The target is the DUF3791 domain-containing protein from Bacteria, and the binder is a nanobody.

Target sequence: MDKKILEFITFTIGSIANSVHKSPSEIYKILKQTNIIDGYLVPAYDVLHTFSRQYLVNDIIEFLEEKGVKLC

Starting binder sequence: QVQLVESGGGLVQAGGSLRLSCVVSGSVSSNYILGWYRQAPGKQRELVAAIMRHGATVYVDSVKGRFTISKDNAKKTVYLQMNSLKPEDTADYFCNLLEISIRGLTVWGQGTQVTVSS

The predicted pose of the binder on its target:
Amino acid sequence: MDKKILEFITFTIGSIANSVHKSPSEIYKILKQTNIIDGYLVPAYDVLHTFSRQYLVNDIIEFLEEKGVKLC
Amino acid sequence: QVQLVESGGGLVQAGGSLRLSCVVSGSVSSNYILGWYRQAPGKQRELVAAIMRHGATVYVDSVKGRFTISKDNAKKTVYLQMNSLKPEDTADYFCNLLEISIRGLTVWGQGTQVTVSS
């Protein structure tokens, strides 16, 4: 995996974890199980890394809620 | 299945304009990103512009202020309006759809050539 993409994934997990007051390990498991890491963050890196932390966190939380997964 | 068909490419003089269209056919979820990429001879394919499902847009710096991505949800079509074209914009232009799902589907169009003469 490209170093920049790995850093982006780590940043995203940490940003969500801080926002919803859960551990990074728990957020990683959820994003992996819902295929957000491999099916969204990785393939859309070129687009997603240009958005703000707040936009990205809100986007992923909204997507998870549409799938029936609530983080808050 | 999902298919993407580009049109609108061609030969144009520098300073001119073209509008590319990409028609999306088939069933897609509401969670997707539509984008335009380009590939010049001997170069890797690169992002030009993308539009999120909720309308937020991204552009590469070299096209900001000159290119505009937009979509028409009723026609299931994404557009790239290219103004003030430069010879450096010469490339094969590809439409891309990334469907945000458990499987993470990525679909590419066949491409449409844009040639900008000086």

Every structure below, and every gain, loss or absence of change, was computed rather than measured in the laboratory.

## Mutant 1: A56K

In this model, A56K appears to leave the binder no better or worse at binding the target. Position 56 lies in CDR2, where the starting Ala56 rested against the target's Phe51 and Tyr55. Lys56 kept both contacts, its longer chain lying along the same two aromatic rings. Elsewhere, the binder's Tyr37 gained a hydrogen bond to the target's Asp46, while Asn31 lost its packing on Phe63. The unchanged contacts at position 56 are consistent with the flat prediction. The edit was not carried forward, and the starting design remained the running best.

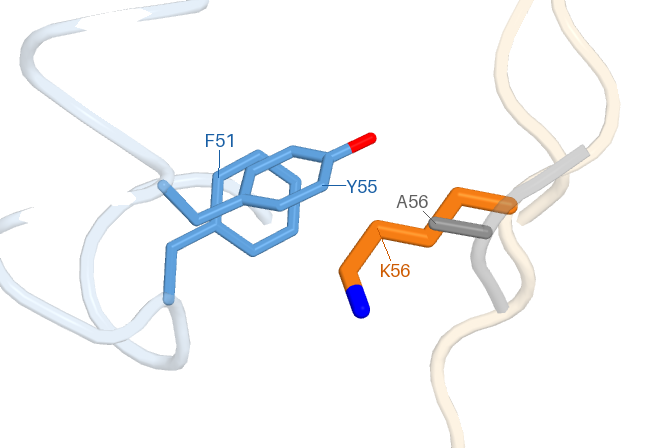
A56K, with the old side chain in gray, the new one in orange and the target's Phe51 and Tyr55 in blue. Each close-up shows one of several predicted models, with close polar atoms joined by dashes; the description keeps to bonds found in a majority of the models.

## Mutant 2: S101T

If S101T is applied to the binder, binding is predicted to stay flat. Ser101 sits in CDR3 and made only glancing contact with the target's Asn35 and Phe63. Thr101 still grazed Asn35 but no longer reached Phe63. The edit added one methyl group and kept the hydroxyl, a small change at a position that was contributing little, which probably explains the result. The starting design remained the running best.

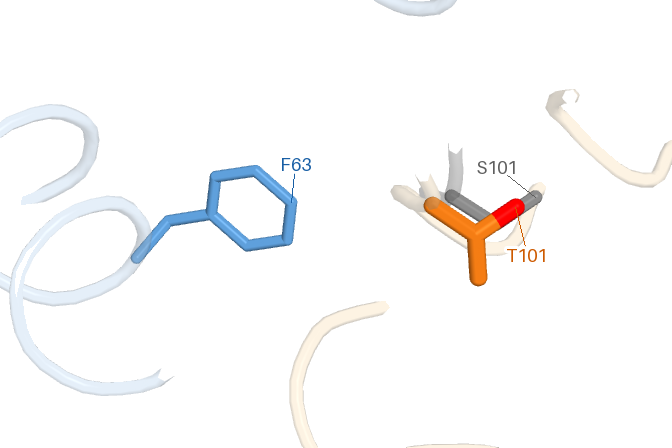
S101T, shown beside the target's Phe63.

## Mutant 3: V58I/R103K/G104M

What V58I/R103K/G104M does to binding, by prediction, is weaken it. In CDR2, Ile58 packed on the target's Phe51 just as Val58 had. In CDR3, Arg103 had brushed Asn35, and Lys103 lost even that. Met104 packed on Pro43, where Gly104 had only grazed Asn35 and Gly39. The clearest loss lay at a residue that was not edited: the binder's Arg53 gave up its salt bridge with the target's Glu62. Losing that pairing of opposite charges may account for the drop, but the three edits came together and none can be blamed alone. The starting design was kept.

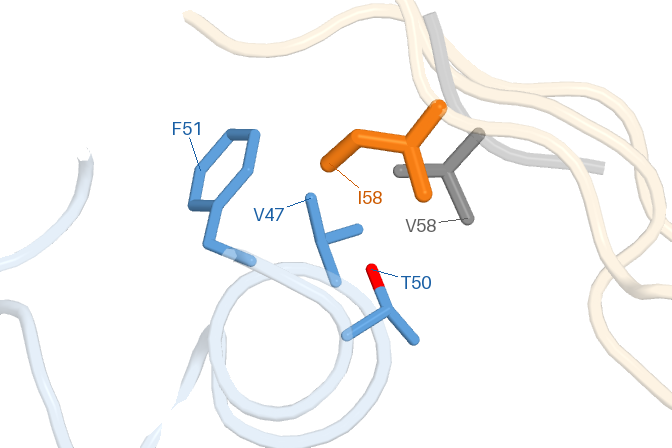
V58I, shown with the target's Val47, Thr50 and Phe51.

## Mutant 4: S101G

With S101G introduced, the predicted affinity of the binder for the target rose. Ser101 in CDR3 had barely met the target. Gly101 had no side chain to offer, yet its backbone formed a hydrogen bond to the target's Asn35. In CDR2, the binder's Val58 also gained packing on Val47. Glycine is the smallest and most flexible residue, so it may have let the loop settle close enough for its backbone to bond. S101G was the only edit, so the predicted gain belongs to it. This mutant became the running best.

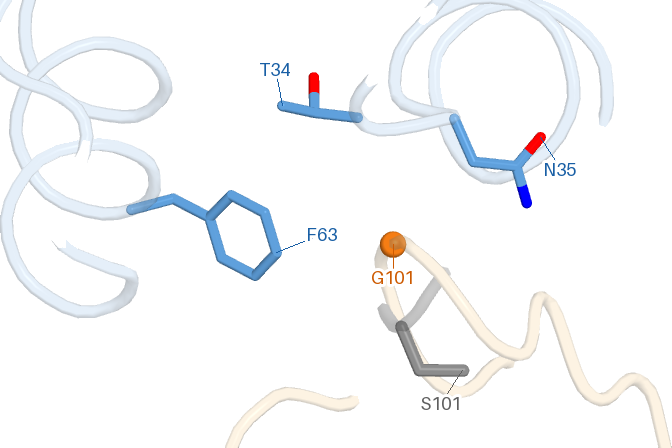
S101G, shown with the target's Thr34, Asn35 and Phe63.

## Mutant 5: H54K/I102D/G104P

Once the H54K/I102D/G104P variant is considered, binding of the binder to the target is expected to increase relative to the running best. In CDR2, His54 had only skimmed the target's Glu62 and Glu66, whereas Lys54 formed salt bridges with both. In CDR3, Pro104 packed on Gly39 and Pro43, which Gly104 had not done. Asp102 went the other way, losing the backbone hydrogen bond to Asn35 that Ile102 had made. Some packing by Asn31, Ile33 and Leu47 was also lost. A positive charge facing two acidic residues is a likely contributor, though the shared result cannot be divided among the edits. All three were carried forward in the new running best.

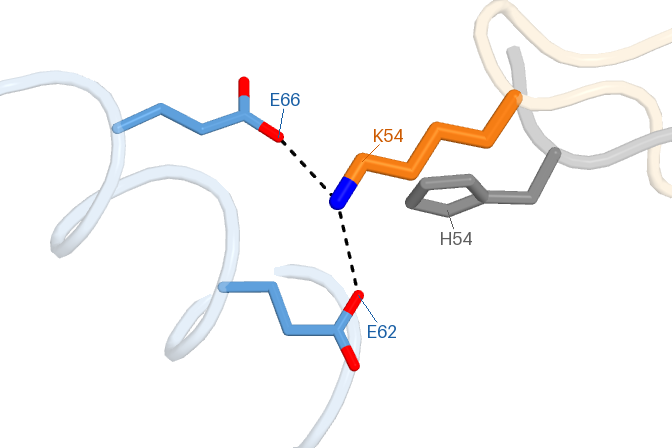
H54K, shown with the target's Glu62 and Glu66.

## Mutant 6: V58I

In this model, V58I appears to leave the binder no better or worse at binding the target. This time the CDR2 edit was tested alone. Val58 in the running best packed on the target's Val47 and Phe51, and Ile58 kept only the contact with Phe51. Both side chains are branched and greasy, and the similarity probably explains why so little changed. The result also suggests that V58I was not the main cause of the earlier loss in the V58I/R103K/G104M mutant, although the background had since changed. Val58 stayed in the running best.

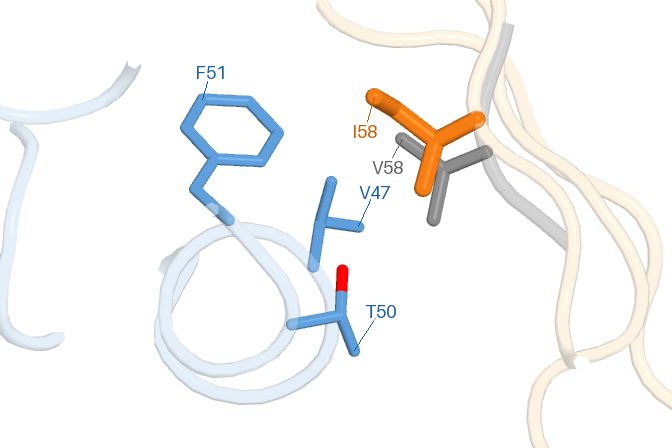
V58I, shown with the target's Val47, Thr50 and Phe51.

## Mutant 7: A56K/T57L/R103Y

If A56K/T57L/R103Y is applied to the binder, binding is predicted to go up. In CDR2, Ala56 now only grazed the target's Tyr55, and Lys56 restored packing on both Phe51 and Tyr55. Position 57, also in CDR2, and position 103 in CDR3 had no lasting contact with the target before or after their edits. The lysine's firmer hold on the two aromatic residues is the only visible change and may have helped. A56K alone had been neutral in the starting design, however, so the credit stays with the group. All three edits were carried forward in the new running best.

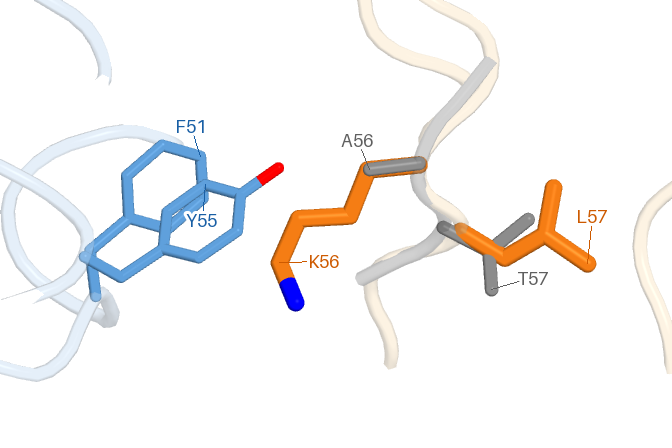
A56K and T57L, shown with the target's Phe51 and Tyr55.

## Mutant 8: K54R/L98G/I100L

What K54R/L98G/I100L does to binding, by prediction, is weaken it severely. In CDR2, Arg54 kept the positive charge and paired with the target's Glu62 and Glu66, so the acidic patch was still answered. The losses lay elsewhere. In CDR3, Leu98 had packed on Pro43 and Ala44, and Gly98 touched nothing. Leu100 held on to Tyr40 but exchanged Phe63 for Pro43. The binder's Tyr37 also lost its hydrogen bond to Asp46. Removing a greasy side chain from a greasy spot may be part of the cause, but the edits were not separated. The running best stood.

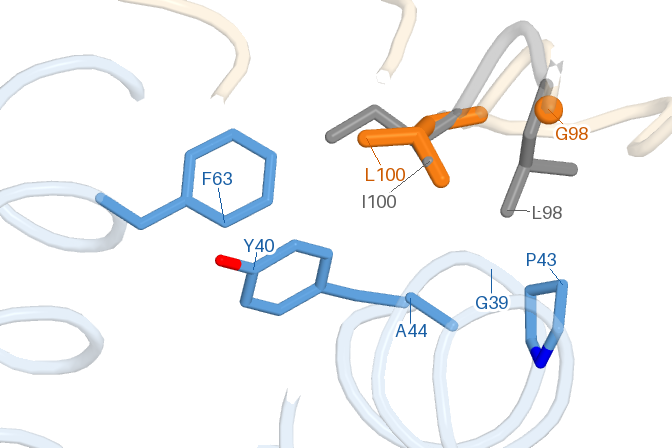
L98G and I100L, shown with the target's Gly39, Tyr40, Pro43, Ala44 and Phe63.

## Mutant 9: M52A

With M52A introduced, the predicted affinity of the binder for the target rose. Met52 in CDR2 had packed on the target's Val47 and Phe51, and the much shorter Ala52 only brushed them. The gains appeared around it: the binder's Arg53 packed on Tyr40, Val58 packed on Thr50, and the backbone of Asp102 formed a hydrogen bond to Asn35. The smaller side chain may have given its neighbors room to fit more closely, a benefit that outweighed its own lost contact. As a single edit, M52A earns the predicted gain itself. It was carried forward in the new running best.

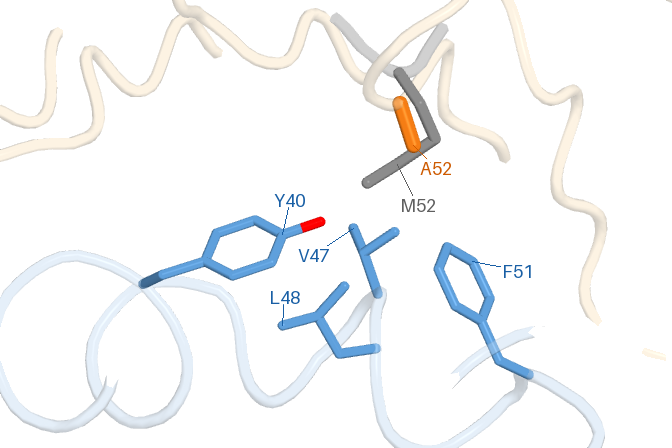
M52A, shown with the target's Tyr40, Val47, Leu48 and Phe51.

## Mutant 10: N31F/K56D/G101H

Once the N31F/K56D/G101H variant is considered, binding of the binder to the target is expected to decrease sharply relative to the running best. In CDR1, Asn31 had packed on the target's Phe63, and Phe31 merely grazed Glu66. In CDR2, Asp56 formed a hydrogen bond to Tyr55 but lost Phe51. In CDR3, Gly101 had made backbone hydrogen bonds to Asn35 and Gly39, and His101 made neither. The loss of those backbone bonds is a plausible reason for the fall, though all three positions lost something. The running best was unchanged.

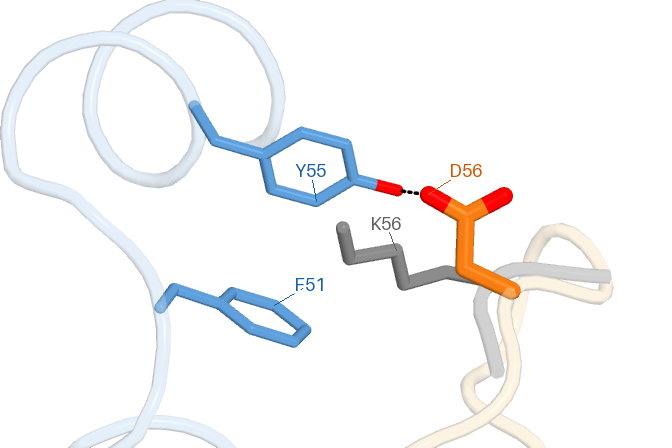
K56D, shown with the target's Phe51 and Tyr55.

## Mutant 11: K54Y/K56L/L98Y

In this model, K54Y/K56L/L98Y appears to leave the binder far worse at binding the target. In CDR2, Lys54 had held a salt bridge with the target's Glu66. Tyr54 replaced it with a hydrogen bond to Glu66 and packing on Glu62. Leu56 kept the contacts of Lys56 with Phe51 and Tyr55. In CDR3, Tyr98 stayed on Pro43 and bonded to the backbone of Gly39, but it lost Ala44. Nearby, Gly101 and Asp102 each lost a backbone hydrogen bond. Giving up the positive charge beside acidic residues may have hurt, but the edits cannot be told apart. None was kept.

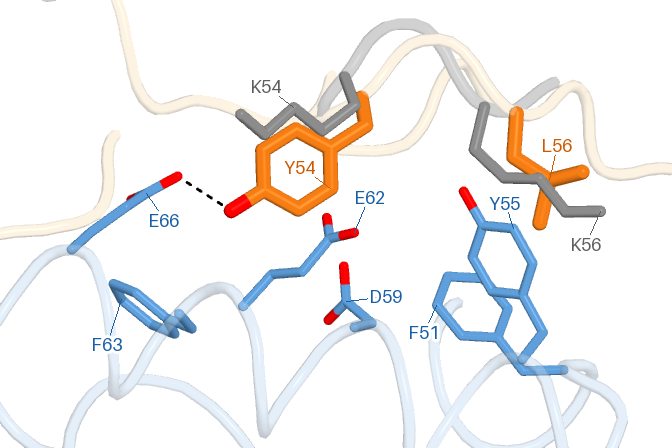
K54Y and K56L, shown with the target's Phe51, Tyr55, Asp59, Glu62, Phe63 and Glu66.

## Mutant 12: L98E/I100V/G101A

If L98E/I100V/G101A is applied to the binder, binding is predicted to stay flat. All three positions are in CDR3. Glu98 only brushed the target's Pro43, losing the packing of Leu98 on Pro43 and Ala44. Val100 kept the contacts of Ile100 with Tyr40 and Phe63. Ala101 kept both backbone hydrogen bonds of Gly101 and added packing on Phe63. The preserved contacts at 100 and 101 may have offset the loss at 98. Losing the leucine's packing, then, need not be costly in every context. The running best was retained.

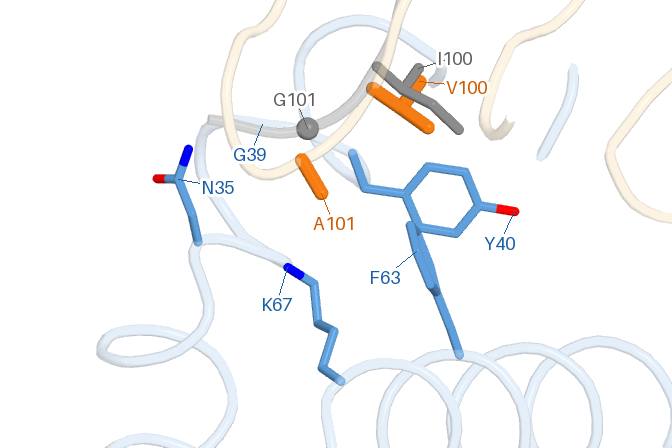
I100V and G101A, shown with the target's Asn35, Gly39, Tyr40, Phe63 and Lys67.

## Mutant 13: I33M

What I33M does to binding, by prediction, is leave it as is. Ile33 in CDR1 had touched the target's Tyr40, Ala44 and Val47 only lightly. Met33 packed properly on Ala44 and Val47, but the binder's Val58 lost its packing on Thr50 and Phe51. One greasy side chain had replaced another, and the gain at position 33 may have been cancelled by the loss at 58. Ile33 stayed in the running best.

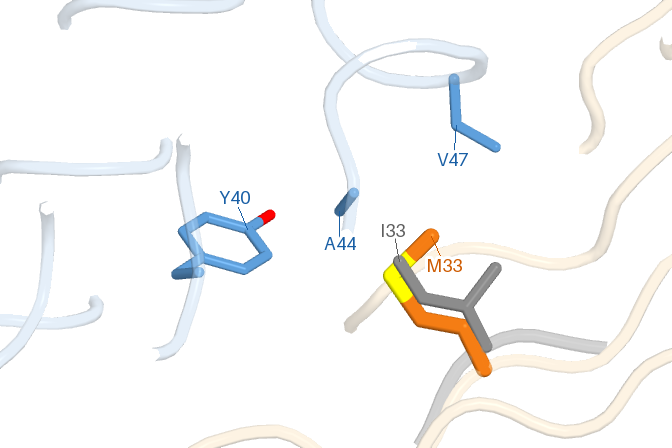
I33M, shown with the target's Tyr40, Ala44 and Val47.

## Mutant 14: R53S/L98R/D102K

With R53S/L98R/D102K introduced, the predicted affinity of the binder for the target fell steeply. In CDR2, Arg53 had packed on the target's Tyr40 and Phe63 and formed salt bridges with Asp59 and Glu66. In CDR3, Leu98 had packed on Pro43 and Ala44, and the backbone of Asp102 had bonded to Asn35. The model could not place the three replacements reliably, so their new contacts cannot be read. Serine is short and uncharged and cannot replace arginine's salt bridges, which probably contributed. The shares of the other two edits are unknown. The running best was unchanged.

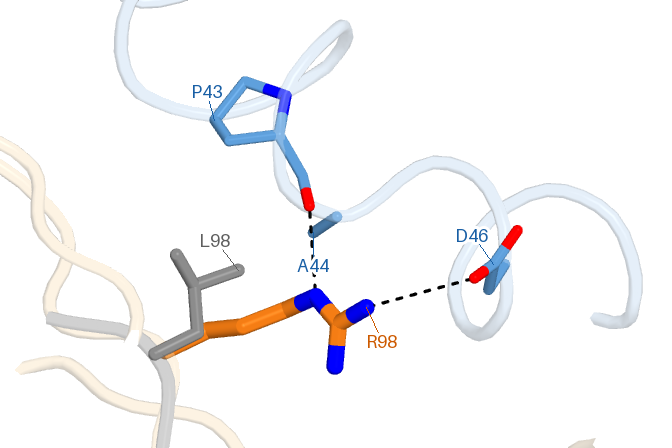
L98R, shown with the target's Pro43, Ala44 and Asp46.

## Mutant 15: T106S

Once the T106S variant is considered, binding of the binder to the target is expected to stay level with the running best. Position 106 is at the far end of CDR3, and neither Thr106 nor Ser106 made lasting contact with the target. The edit removed one methyl group and kept the hydroxyl. A small change away from the interface would be expected to matter little. Thr106 was kept.

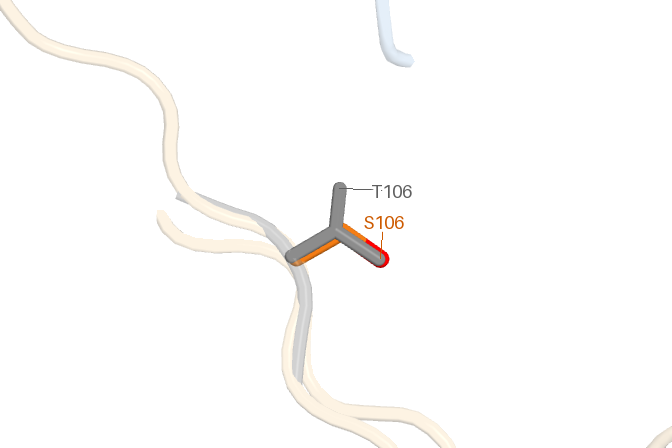
T106S, with no target residue close enough to be drawn.

## Mutant 16: L98M

In this model, L98M appears to leave the binder no better or worse at binding the target. Here position 98 in CDR3 was changed alone. Leu98 packed on the target's Pro43 and Ala44, and Met98 kept only Ala44. The binder's Val58 also lost Phe51, and Pro104 lost Pro43. These losses might suggest a weaker design, and the contacts do not explain why the prediction held level. Methionine is at least similar to leucine in size and greasiness. Leu98 stayed in the running best.

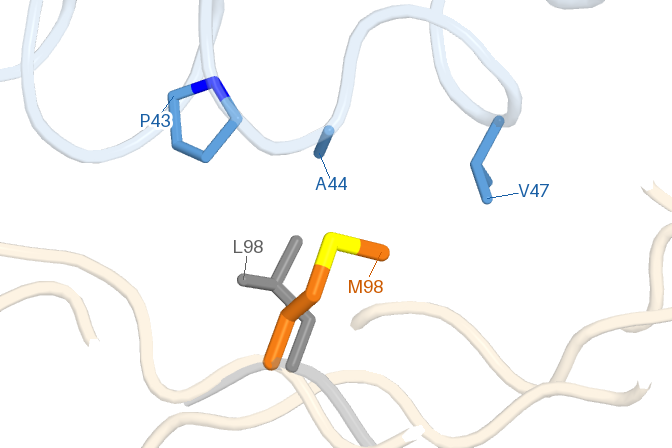
L98M, shown with the target's Pro43, Ala44 and Val47.

## Mutant 17: L98G/I100F/D102G

If L98G/I100F/D102G is applied to the binder, binding is predicted to go down. All three edits fall in CDR3. Gly98 lost the contacts of Leu98 with the target's Pro43 and Ala44. Phe100 reached those two residues and kept Tyr40, but gave up Phe63. Gly102 lost the backbone hydrogen bond to Asn35, and the neighboring Gly101 lost its backbone bonds to Asn35 and Gly39. The loss of this backbone bonding is a likely cause, though no single edit can be held responsible. The running best was unchanged.

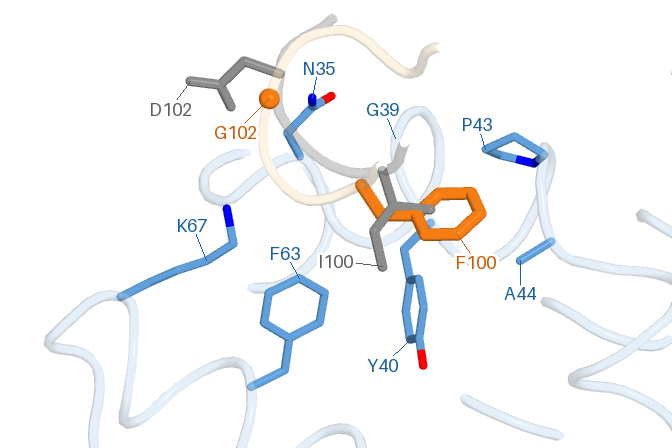
I100F and D102G, shown with the target's Asn35, Gly39, Tyr40, Pro43, Ala44, Phe63 and Lys67.

## The overall best

The overall best was the M52A mutant, which also carried S101G, H54K/I102D/G104P and A56K/T57L/R103Y. It was predicted to bind far better than the starting design.

Final binder sequence: QVQLVESGGGLVQAGGSLRLSCVVSGSVSSNYILGWYRQAPGKQRELVAAIARKGKLVYVDSVKGRFTISKDNAKKTVYLQMNSLKPEDTADYFCNLLEIGDYPLTVWGQGTQVTVSS

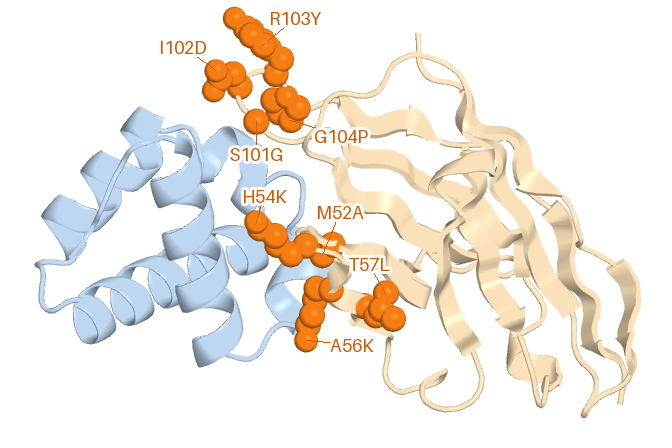
The whole final complex, with the target in pale blue, the binder in pale orange and the side chains that differ from the start as orange spheres.

## What this target wants from a binder

The predictions favor positive charge in CDR2 facing the target's Asp59, Glu62 and Glu66. Arg53 and Lys54 fill that role. Mutants that removed either charge fared badly, though always alongside other edits, and K54R kept the charge within a losing group, so charge alone is not enough.

Next to them, Lys56 suits Phe51 and Tyr55, although its benefit was seen only in a group. Val58 suits the same greasy surface, with isoleucine an equal substitute. Position 52 favors a small side chain: alanine did better than methionine when tested alone.

In CDR3, position 101 favors glycine, whose backbone can bond to Asn35 and Gly39. Alanine was tolerated within a group, threonine brought nothing, and histidine appeared in a losing one. Position 100 favors isoleucine against Tyr40 and Phe63, with valine tolerated in a group, while leucine and phenylalanine appeared only in losing groups. At 98, leucine or methionine is the safe choice beside Pro43 and Ala44. Glutamate passed once in company, whereas glycine, tyrosine and arginine all came with losses. Asp102 and Pro104 belong to the best design, but neither was tested alone.

The predictions advise against giving up the positive charges of CDR2 or disturbing the backbone bonds around Gly101. They also caution against judging an edit by its own contacts alone: M52A lost packing and still came out ahead.